Biochemist: A helical serine, cradled by an antibody's third light-chain loop, marks this site on a 4Fe-4S dicluster domain-containing protein from Rudaea sp.

The target is: MNRAFDCDDAGMVWPLVDSERCLGDAGCVSVCPYDVLALQPVDAASHDDLPESTRFLLSLSGGLQAVVVAPERCRACGLCLAVCSQDAIDFHGRNESDGG

The starting Fv is: VH: EVKLVESGGGLVKPGGSLKLSCTASGITWPGHDISWVRQIPEKRLEWVASIYKKGFTLYPDSVKGRFTISRDNVRNILYLQMSSLRSEDTALYYCARIFRKSYWGQGTLVTVSS VL: DIVMTQAAFSNPVTLGTSASISCRSTKSLVYSNNVNLTYWYLQKPGQSPQLLIYQASKHYSGVPDRFSSSGSGTDFTLRISRVEAEDVGVYYCAQSQRIPYTFGGGTKLEIK

Structure prediction before any mutation:
């Protein structure tokens, strides 16, 4: 059951998951009413780029991380940020100049 | 060794209030999220509240507005304040980490009866 | 709300044989690489629930390999390949895919 906010901001910002901090708690998946996030295995290429401390902690917690799978559905409610115990979630606007 | 001990359960009349406590050893609040889960006798488990590391709280609609989860980080105690109690709130109440590094107390019984 | 449905009793089994416990949910994720946020617990008589399987298929610490979980979409199964007397109790499935967190009604494992 999803309730939209006043959605003039829809598609203007969406969450970004910091793979160096995310340990797969999945609370962000649980609270998102728009299915913006999902828990997925860390792929091998991404895993090798992670800090040693993160790789160690992931091995203890199952090797999964949250991934943004539907950024277009985001309504900027902030719930995913509020529940993340690792502070791994931030918001970026479409006008960010990161070249990504 | 993590040990969680609930207390504060008892008999209360409908419409009454009760405050449950959970003390912990071997873990420090607020390490991660922590929850209250209740078990109606011989029936399923029901999640009733969670508090997250940064203090955000969540409740199902069945108890929202009547129950408040909170914690005292200095004393390392988790609380559940229950008000406007109904007979259907009768249950064994656990404090728990549910889903990862799962720890459950033994529960404290709340009976809501005339 | 996601409803988790279990039968109240398993088919009775002989010690040393296999048992299967089923759980059905009302929702699945549509993305193909997603891990279902499903869990299995055992509650032995007089005890609190103890986690067996987390995040669909991962063993919680100390859980024997004879426990395994499988499932796709909305149907999930816990399999116990060599049932022992200490496995007696009620098995619950649960999900953390969507708030509110929900549990199945529990399935009592019966031994002949």
């Amino acid at each position: 059951m999803n309730r939209a906010f006043d959605c003039d901001d829809a598609g203007m910002v969406w969450p970004l998951v910091d793979s160096e901090r995310c340990l797969g708690d999945a609370g962000c998946v649980s609270v998102c009413p728009y299915d913006v996030l999902a828990l997925q295995p860390v792929d091998a290429a991404s895993h090798d780029d992670l800090p040693e401390s993160t790789r160690f902690l992931l091995s203890l917690s199952g090797g999964l991380q949250a991934v943004v799978v539907a950024p277009e559905r985001c309504r900027a409610c902030g719930l995913c940020l509020a529940v993340c115990s690792q502070d791994a979630i931030d918001f970026h606007g479409r006008n960010e100049s990161d070249g990504g | 060794e993590v040990k969680l001990v609930e207390s504060g359960g008892g008999l209360v009349k409908p419409g009454g209030s009760l405050k449950l406590s959970c003390t912990a050893s071997g873990i420090t609040w607020p390490g991660h999220d922590i929850s209250w889960v209740r078990q109606i006798p011989e029936k399923r488990l029901e999640w009733v509240a969670s508090i997250y590391k940064k203090g955000f709280t969540l409740y199902p609609d069945s108890v929202k507005g009547r129950f408040t989860i909170s914690r005292d980080n200095v004393r390392n105690i988790l609380y559940l304040q229950m008000s406007s109690l109904r007979s259907e709130d009768t249950a064994l109440y656990y404090c728990a980490r549910i889903f990862r590094k799962s720890y459950w107390g033994q529960g404290t019984l709340v009976t809501v009866s005339s | 709300d996601i409803v988790m449905t279990q039968a109240a009793f398993s088919n009775p089994v002989t010690l040393g044989t296999s048992a299967s416990i089923s759980c059905r949910s009302t929702k699945s994720l549509v993305y193909s690489n997603n891990v279902n946020l499903t869990y299995w617990y055992l509650q032995k008589p007089g005890q609190s629930p103890q986690l067996l399987i987390y995040q669909a298929s991962k063993h919680y610490s100390g859980v024997p390999d004879r426990f395994s979980s499988s499932g796709s979409g909305t149907d999930f199964t816990l399999r116990i390949s060599r049932v022992e007397a200490e496995d007696v109790g009620v098995y619950y499935c649960a999900q953390s895919q969507r708030i509110p967190y929900t549990f199945g009604g529990g399935t009592k494992l019966e031994i002949k």

How does it sit?

Structural biologist: All structures and outcomes here are computed, with nothing measured in an assay. Numbering is sequential along each chain; HC and LC mark the binder's heavy and light chains, and unprefixed residues are the target's. LC loops cover that serine, S30, and the strand around L39, while HC meets the helix carrying V83.

Biochemist: If we introduce LC L37T + LC I99F, should we expect improvement?

Structural biologist: No, expect a steep decline. LC L37 originally nestles against A26, V29 and L39, and LC I99 against S30 and V31. The variant has no reliable pose, and neither replacement can be blamed alone.

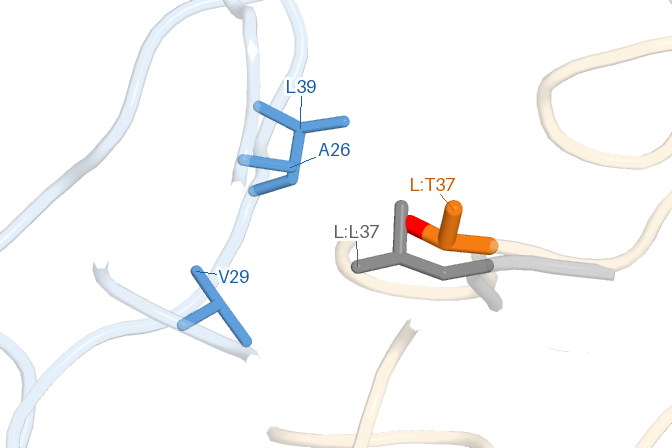
LC L37T overlaid on the earlier pose near A26, V29 and L39, with the old side chain gray, the new orange and the target blue. In every panel, a dashed line is a polar contact in that particular model; the text counts only contacts that most of the models share.

Biochemist: Is LC L37W stronger or weaker than the running best?

Structural biologist: Much weaker, by prediction, with no trustworthy pose. Tryptophan probably cannot fit the small hydrophobic patch that leucine covers in CDR-L1.

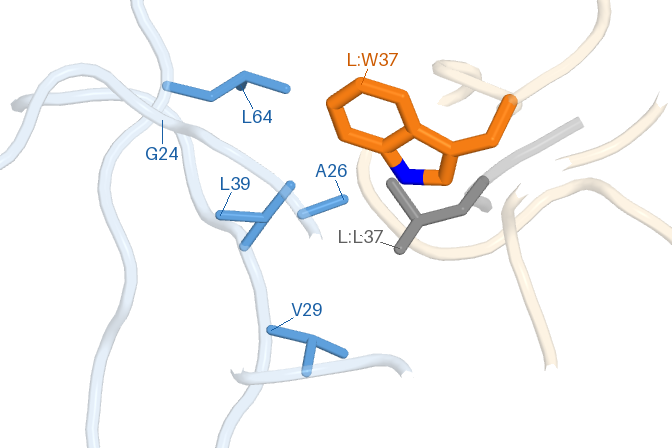
LC L37W near A26, V29, L39 and L64.

Biochemist: Is binding gained or reduced with HC Y52F + LC N34G?

Structural biologist: Sharply reduced, in the model. HC Y52 rests on V83, while LC N34 touches A38 and hydrogen-bonds to Q40. The pair removes a hydroxyl and an amide, but without a dependable pose the cause stays unclear.

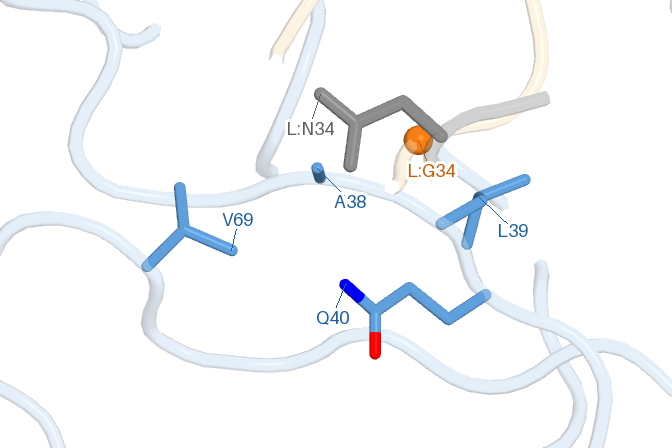
LC N34G near A38, L39 and Q40.

Biochemist: Should we expect LC S96E to help?

Structural biologist: Yes, improvement is expected. This CDR-L3 position trades a backbone hydrogen bond to S30 for packing against A26, and HC R100 gains a bond to the S61 backbone. Glutamate's longer reach may be what helps. This becomes the running best.

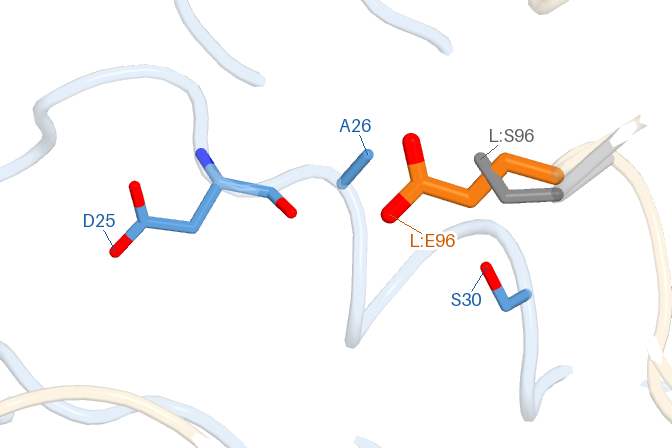
LC S96E near D25, A26 and S30.

Biochemist: Is LC N34G + LC K58N stronger or weaker?

Structural biologist: Predicted to be about on par, so it is not kept. Glycine gives up the Q40 bond, and asparagine loses lysine's bond to the G62 backbone; both only graze the target. New LC Y31 contacts with D35 and R73 may compensate.

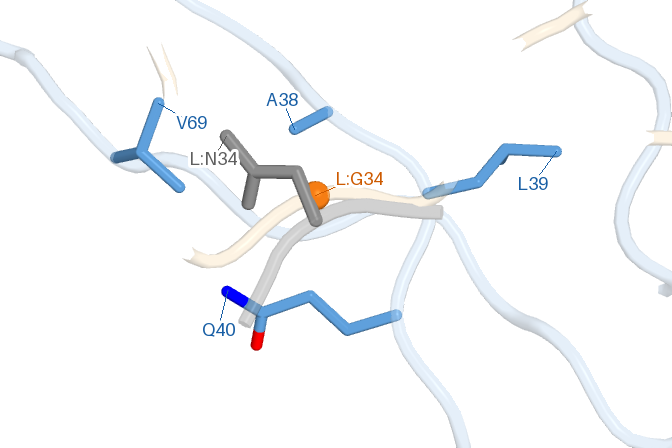
LC N34G beside A38, L39 and Q40.

Biochemist: Is binding gained or reduced with LC Q97I?

Structural biologist: Reduced, the model says. Glutamine brushes V29, S30 and D35; isoleucine brushes only the first two. LC N34 also leaves A38 and LC L37 leaves V29, so the branched side chain may disturb the neighboring loop.

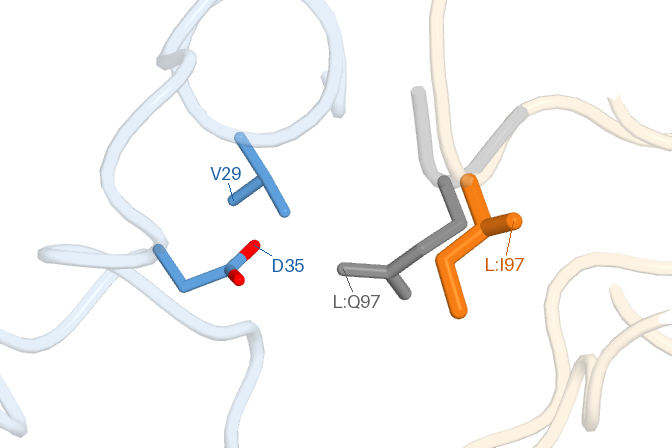
LC Q97I near V29 and D35.

Biochemist: Would we expect improvement from LC L37K?

Structural biologist: No, expect a large decline, and no credible pose emerges. Lysine would bring a charge against A26, V29 and L39, whose side chains cannot offset it.

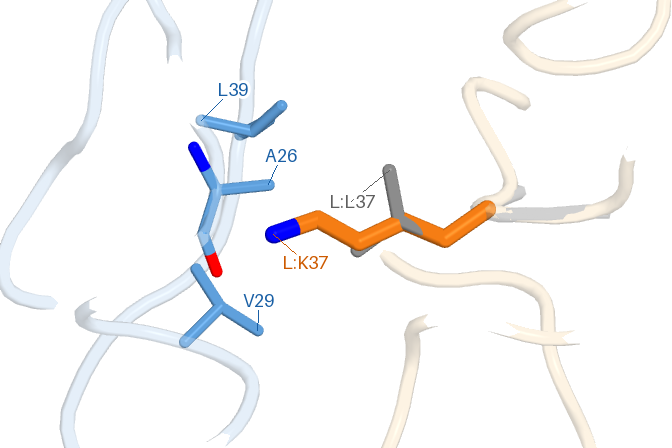
LC L37K overlaid on the earlier pose near A26, V29 and L39.

Biochemist: Does HC F56Y come out stronger or weaker?

Structural biologist: Neither, by prediction. This CDR-H2 ring keeps L79 and A82 but exchanges V83 for packing and a hydrogen bond at the backbone of N2. The trade looks even, and phenylalanine stays.

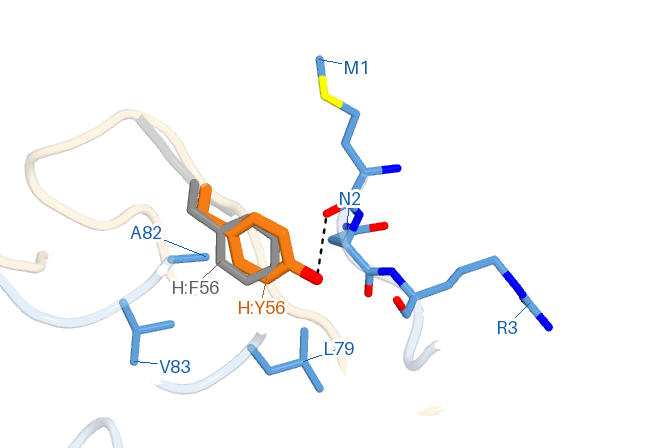
HC F56Y near N2, L79, A82 and V83.

Biochemist: Is binding gained or reduced with HC Y52F + LC K58S?

Structural biologist: Gained, in the prediction, and both are carried forward. Phenylalanine still rests on V83, while serine abandons lysine's hold on G62. HC K54 and LC R98 gain bonds to the C84 and P33 backbones, although HC R100 releases L23 and LC L37 releases L39. The complex may settle differently, but neither replacement earns separate credit.

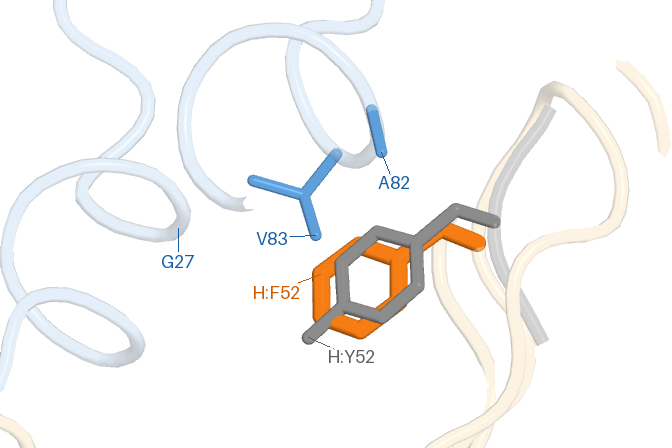
HC Y52F near G27, A82 and V83.

Biochemist: If we introduce LC Q97R, should we expect improvement?

Structural biologist: No, expect a severe decline. Arginine turns a glancing contact into a salt bridge with D35, but HC K54 loses C84, and LC E96 loses the backbone bond to S30 that it makes in the running best. LC K27 and LC R98 already pair with D35, so another positive charge may add little while disturbing the loop.

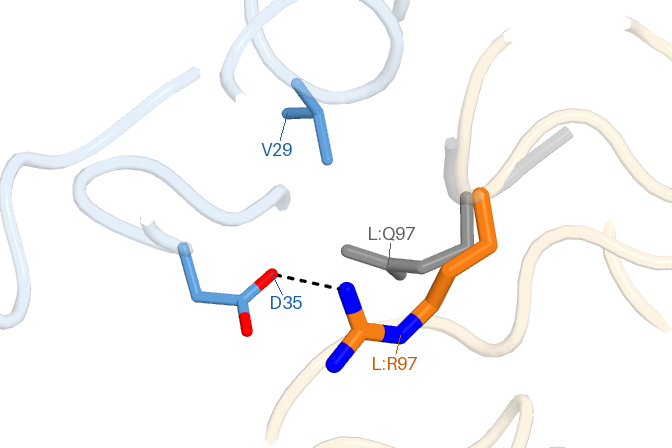
LC Q97R beside V29 and D35.

Biochemist: Is LC R98S + LC Y101I stronger or weaker?

Structural biologist: Far weaker, as modelled. Serine forfeits arginine's D35 salt bridge and its packing and hydrogen bond at P33, merely skimming S30. Isoleucine loses tyrosine's contact with S30. Both losses plausibly loosen CDR-L3.

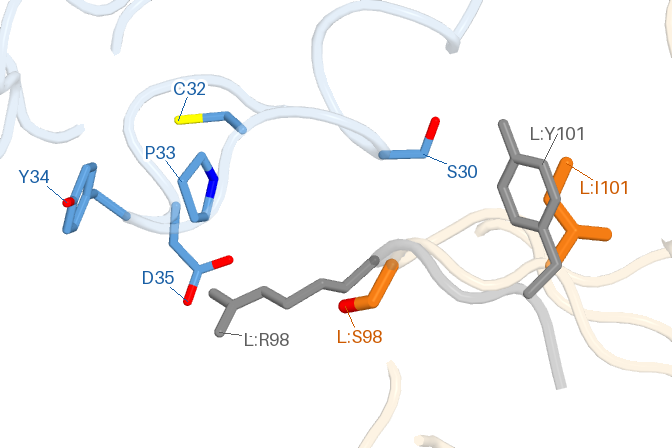
LC R98S + LC Y101I near S30, P33 and D35.

Biochemist: Is binding gained or reduced with HC F52L?

Structural biologist: The prediction is reduced. Leucine still reaches V83, but HC F56 leaves L79 and HC K54 loses its L81 backbone bond. CDR-H2 seems to shift, and a new salt bridge from HC K53 to D25 does not make up for it.

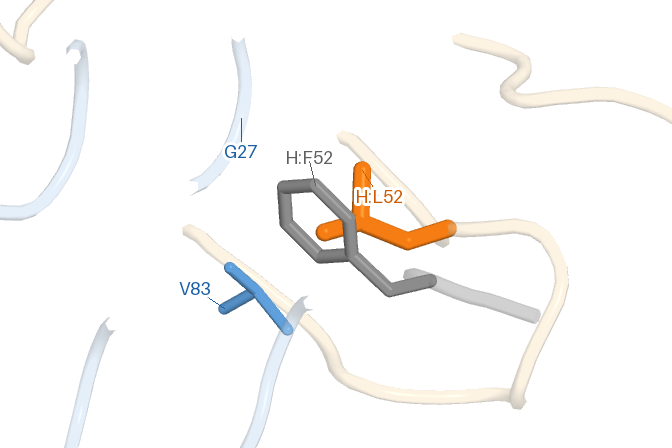
HC F52L near G27 and V83.

Biochemist: Should HC F52T + LC I99V bring improvement?

Structural biologist: No, expect no meaningful change; the running best stands. Threonine scarcely reaches V83, and valine keeps its S30 contacts but loses V31, which HC L58 picks up. A ring at HC 52 thus looks dispensable in this pairing. The L81 bond survives here, perhaps explaining the difference from leucine.

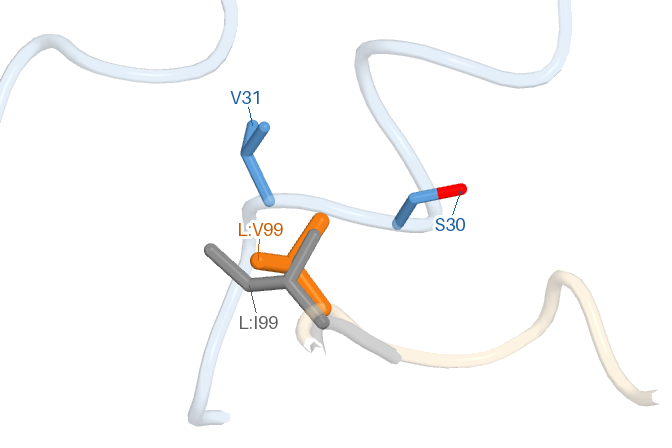
LC I99V near S30 and V31.

Biochemist: Is LC Y31I + LC E96M stronger or weaker?

Structural biologist: Predicted to be much weaker. LC Y31 lies against D35 and A38 and bonds to the backbone of the target's L37; isoleucine holds none of these. Methionine drops glutamate's A26 packing and S30 bond, and the LC K27 salt bridge to D35 also goes. Either replacement could be responsible.

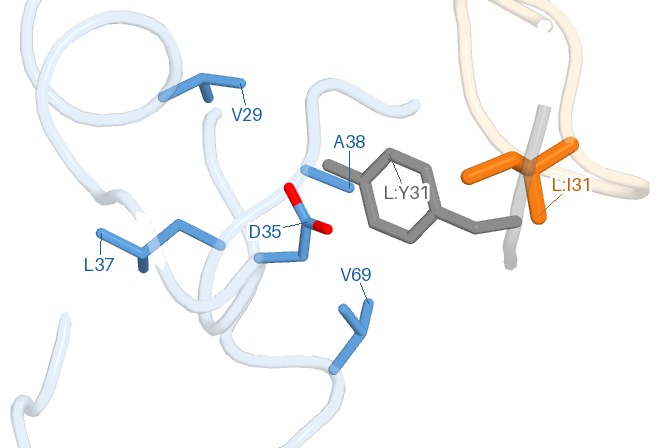
LC Y31I near D35, A38 and the target's L37.

Biochemist: Is binding gained or reduced with LC Y101I alone?

Structural biologist: Reduced, by prediction, though less than when paired with LC R98S. Tyrosine's S30 packing disappears, as do the bonds from LC E96 to S30 and LC R98 to P33. The ring probably braces the loop, and the comparison suggests that the arginine matters too.

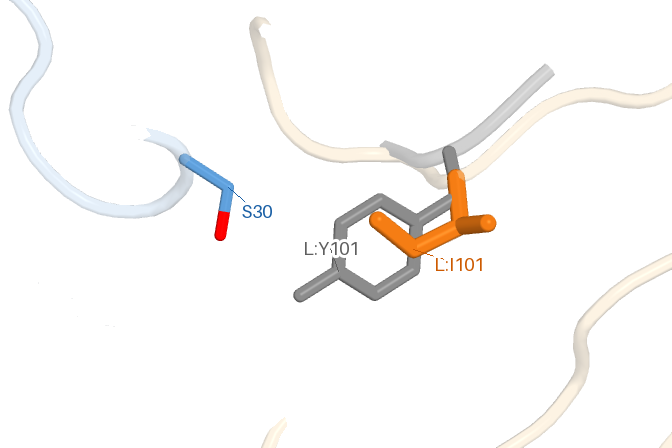
LC Y101I near S30.

Biochemist: If we introduce LC L37F, should we expect improvement?

Structural biologist: No, expect a large drop. Phenylalanine keeps A26 and V29 and adds L39, but LC V35 loses its packing and backbone pairing with L39. The bigger ring appears to displace its neighbor.

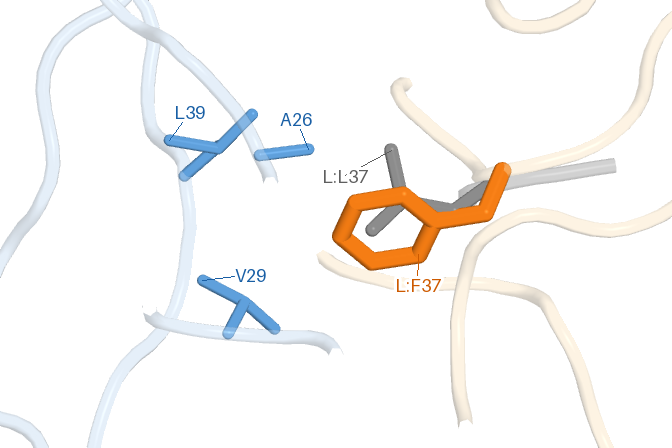
LC L37F against A26, V29 and L39.

Biochemist: Is LC L37Q stronger or weaker?

Structural biologist: Far weaker, the model predicts. Leucine's packing on A26 and V29 gives way to faint contact with A26, L39 and L64, and LC V35 again loses L39. A polar amide seems ill-suited to this greasy patch.

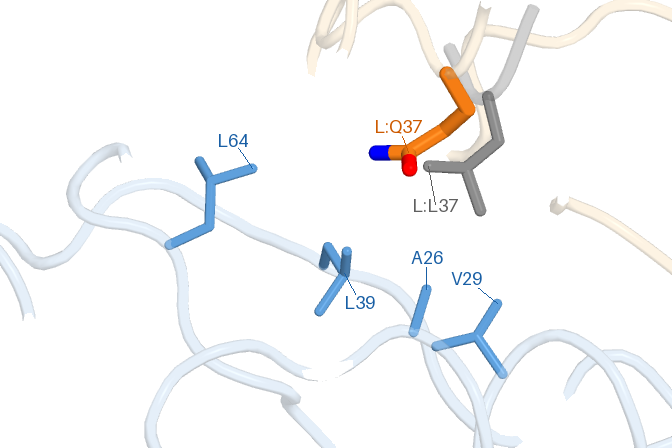
LC L37Q near A26, V29, L39 and L64.

Biochemist: Which design comes out best overall?

Structural biologist: The one carrying HC Y52F + LC K58S + LC S96E. It is predicted to bind far better than the start, with moderate confidence in its interface.

Its sequence is: VH: EVKLVESGGGLVKPGGSLKLSCTASGITWPGHDISWVRQIPEKRLEWVASIFKKGFTLYPDSVKGRFTISRDNVRNILYLQMSSLRSEDTALYYCARIFRKSYWGQGTLVTVSS VL: DIVMTQAAFSNPVTLGTSASISCRSTKSLVYSNNVNLTYWYLQKPGQSPQLLIYQASSHYSGVPDRFSSSGSGTDFTLRISRVEAEDVGVYYCAQEQRIPYTFGGGTKLEIK

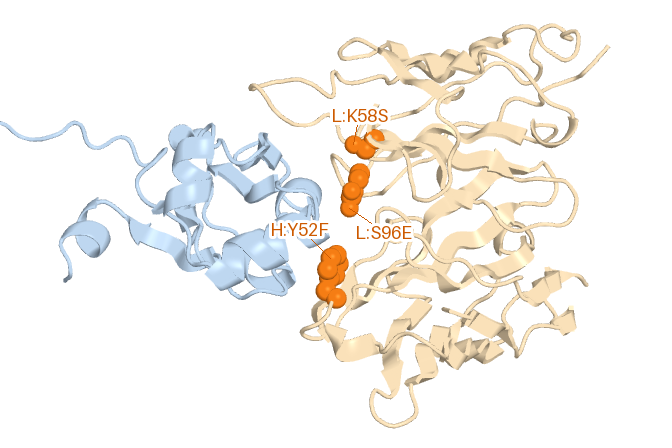
The final complex, with the target pale blue, the binder pale orange and side chains that differ from the start as orange spheres.

Biochemist: So what does this target want from a binder?

Structural biologist: The predictions favor leucine at LC 37 against A26 and V29, with LC V35 pairing with the L39 backbone and LC Y31 lying over D35 and A38. Around S30 they favor glutamate at LC 96, a branched hydrophobic residue at LC 99 and tyrosine at LC 101, with LC R98 reaching P33 and D35.

On the other side, they favor phenylalanine or tyrosine at HC 56 against L79 and A82, with HC K54 engaging D87 and the nearby backbone. Phenylalanine suits HC 52, though threonine is tolerated alongside LC I99V, and LC 58 needs no target contact.

They disfavor aromatic, polar or charged replacements at LC 37, leucine at HC 52, and isoleucine or arginine in place of LC Q97. Here an extra salt bridge or packing contact is a poor bargain when it costs the surrounding backbone hydrogen bonds.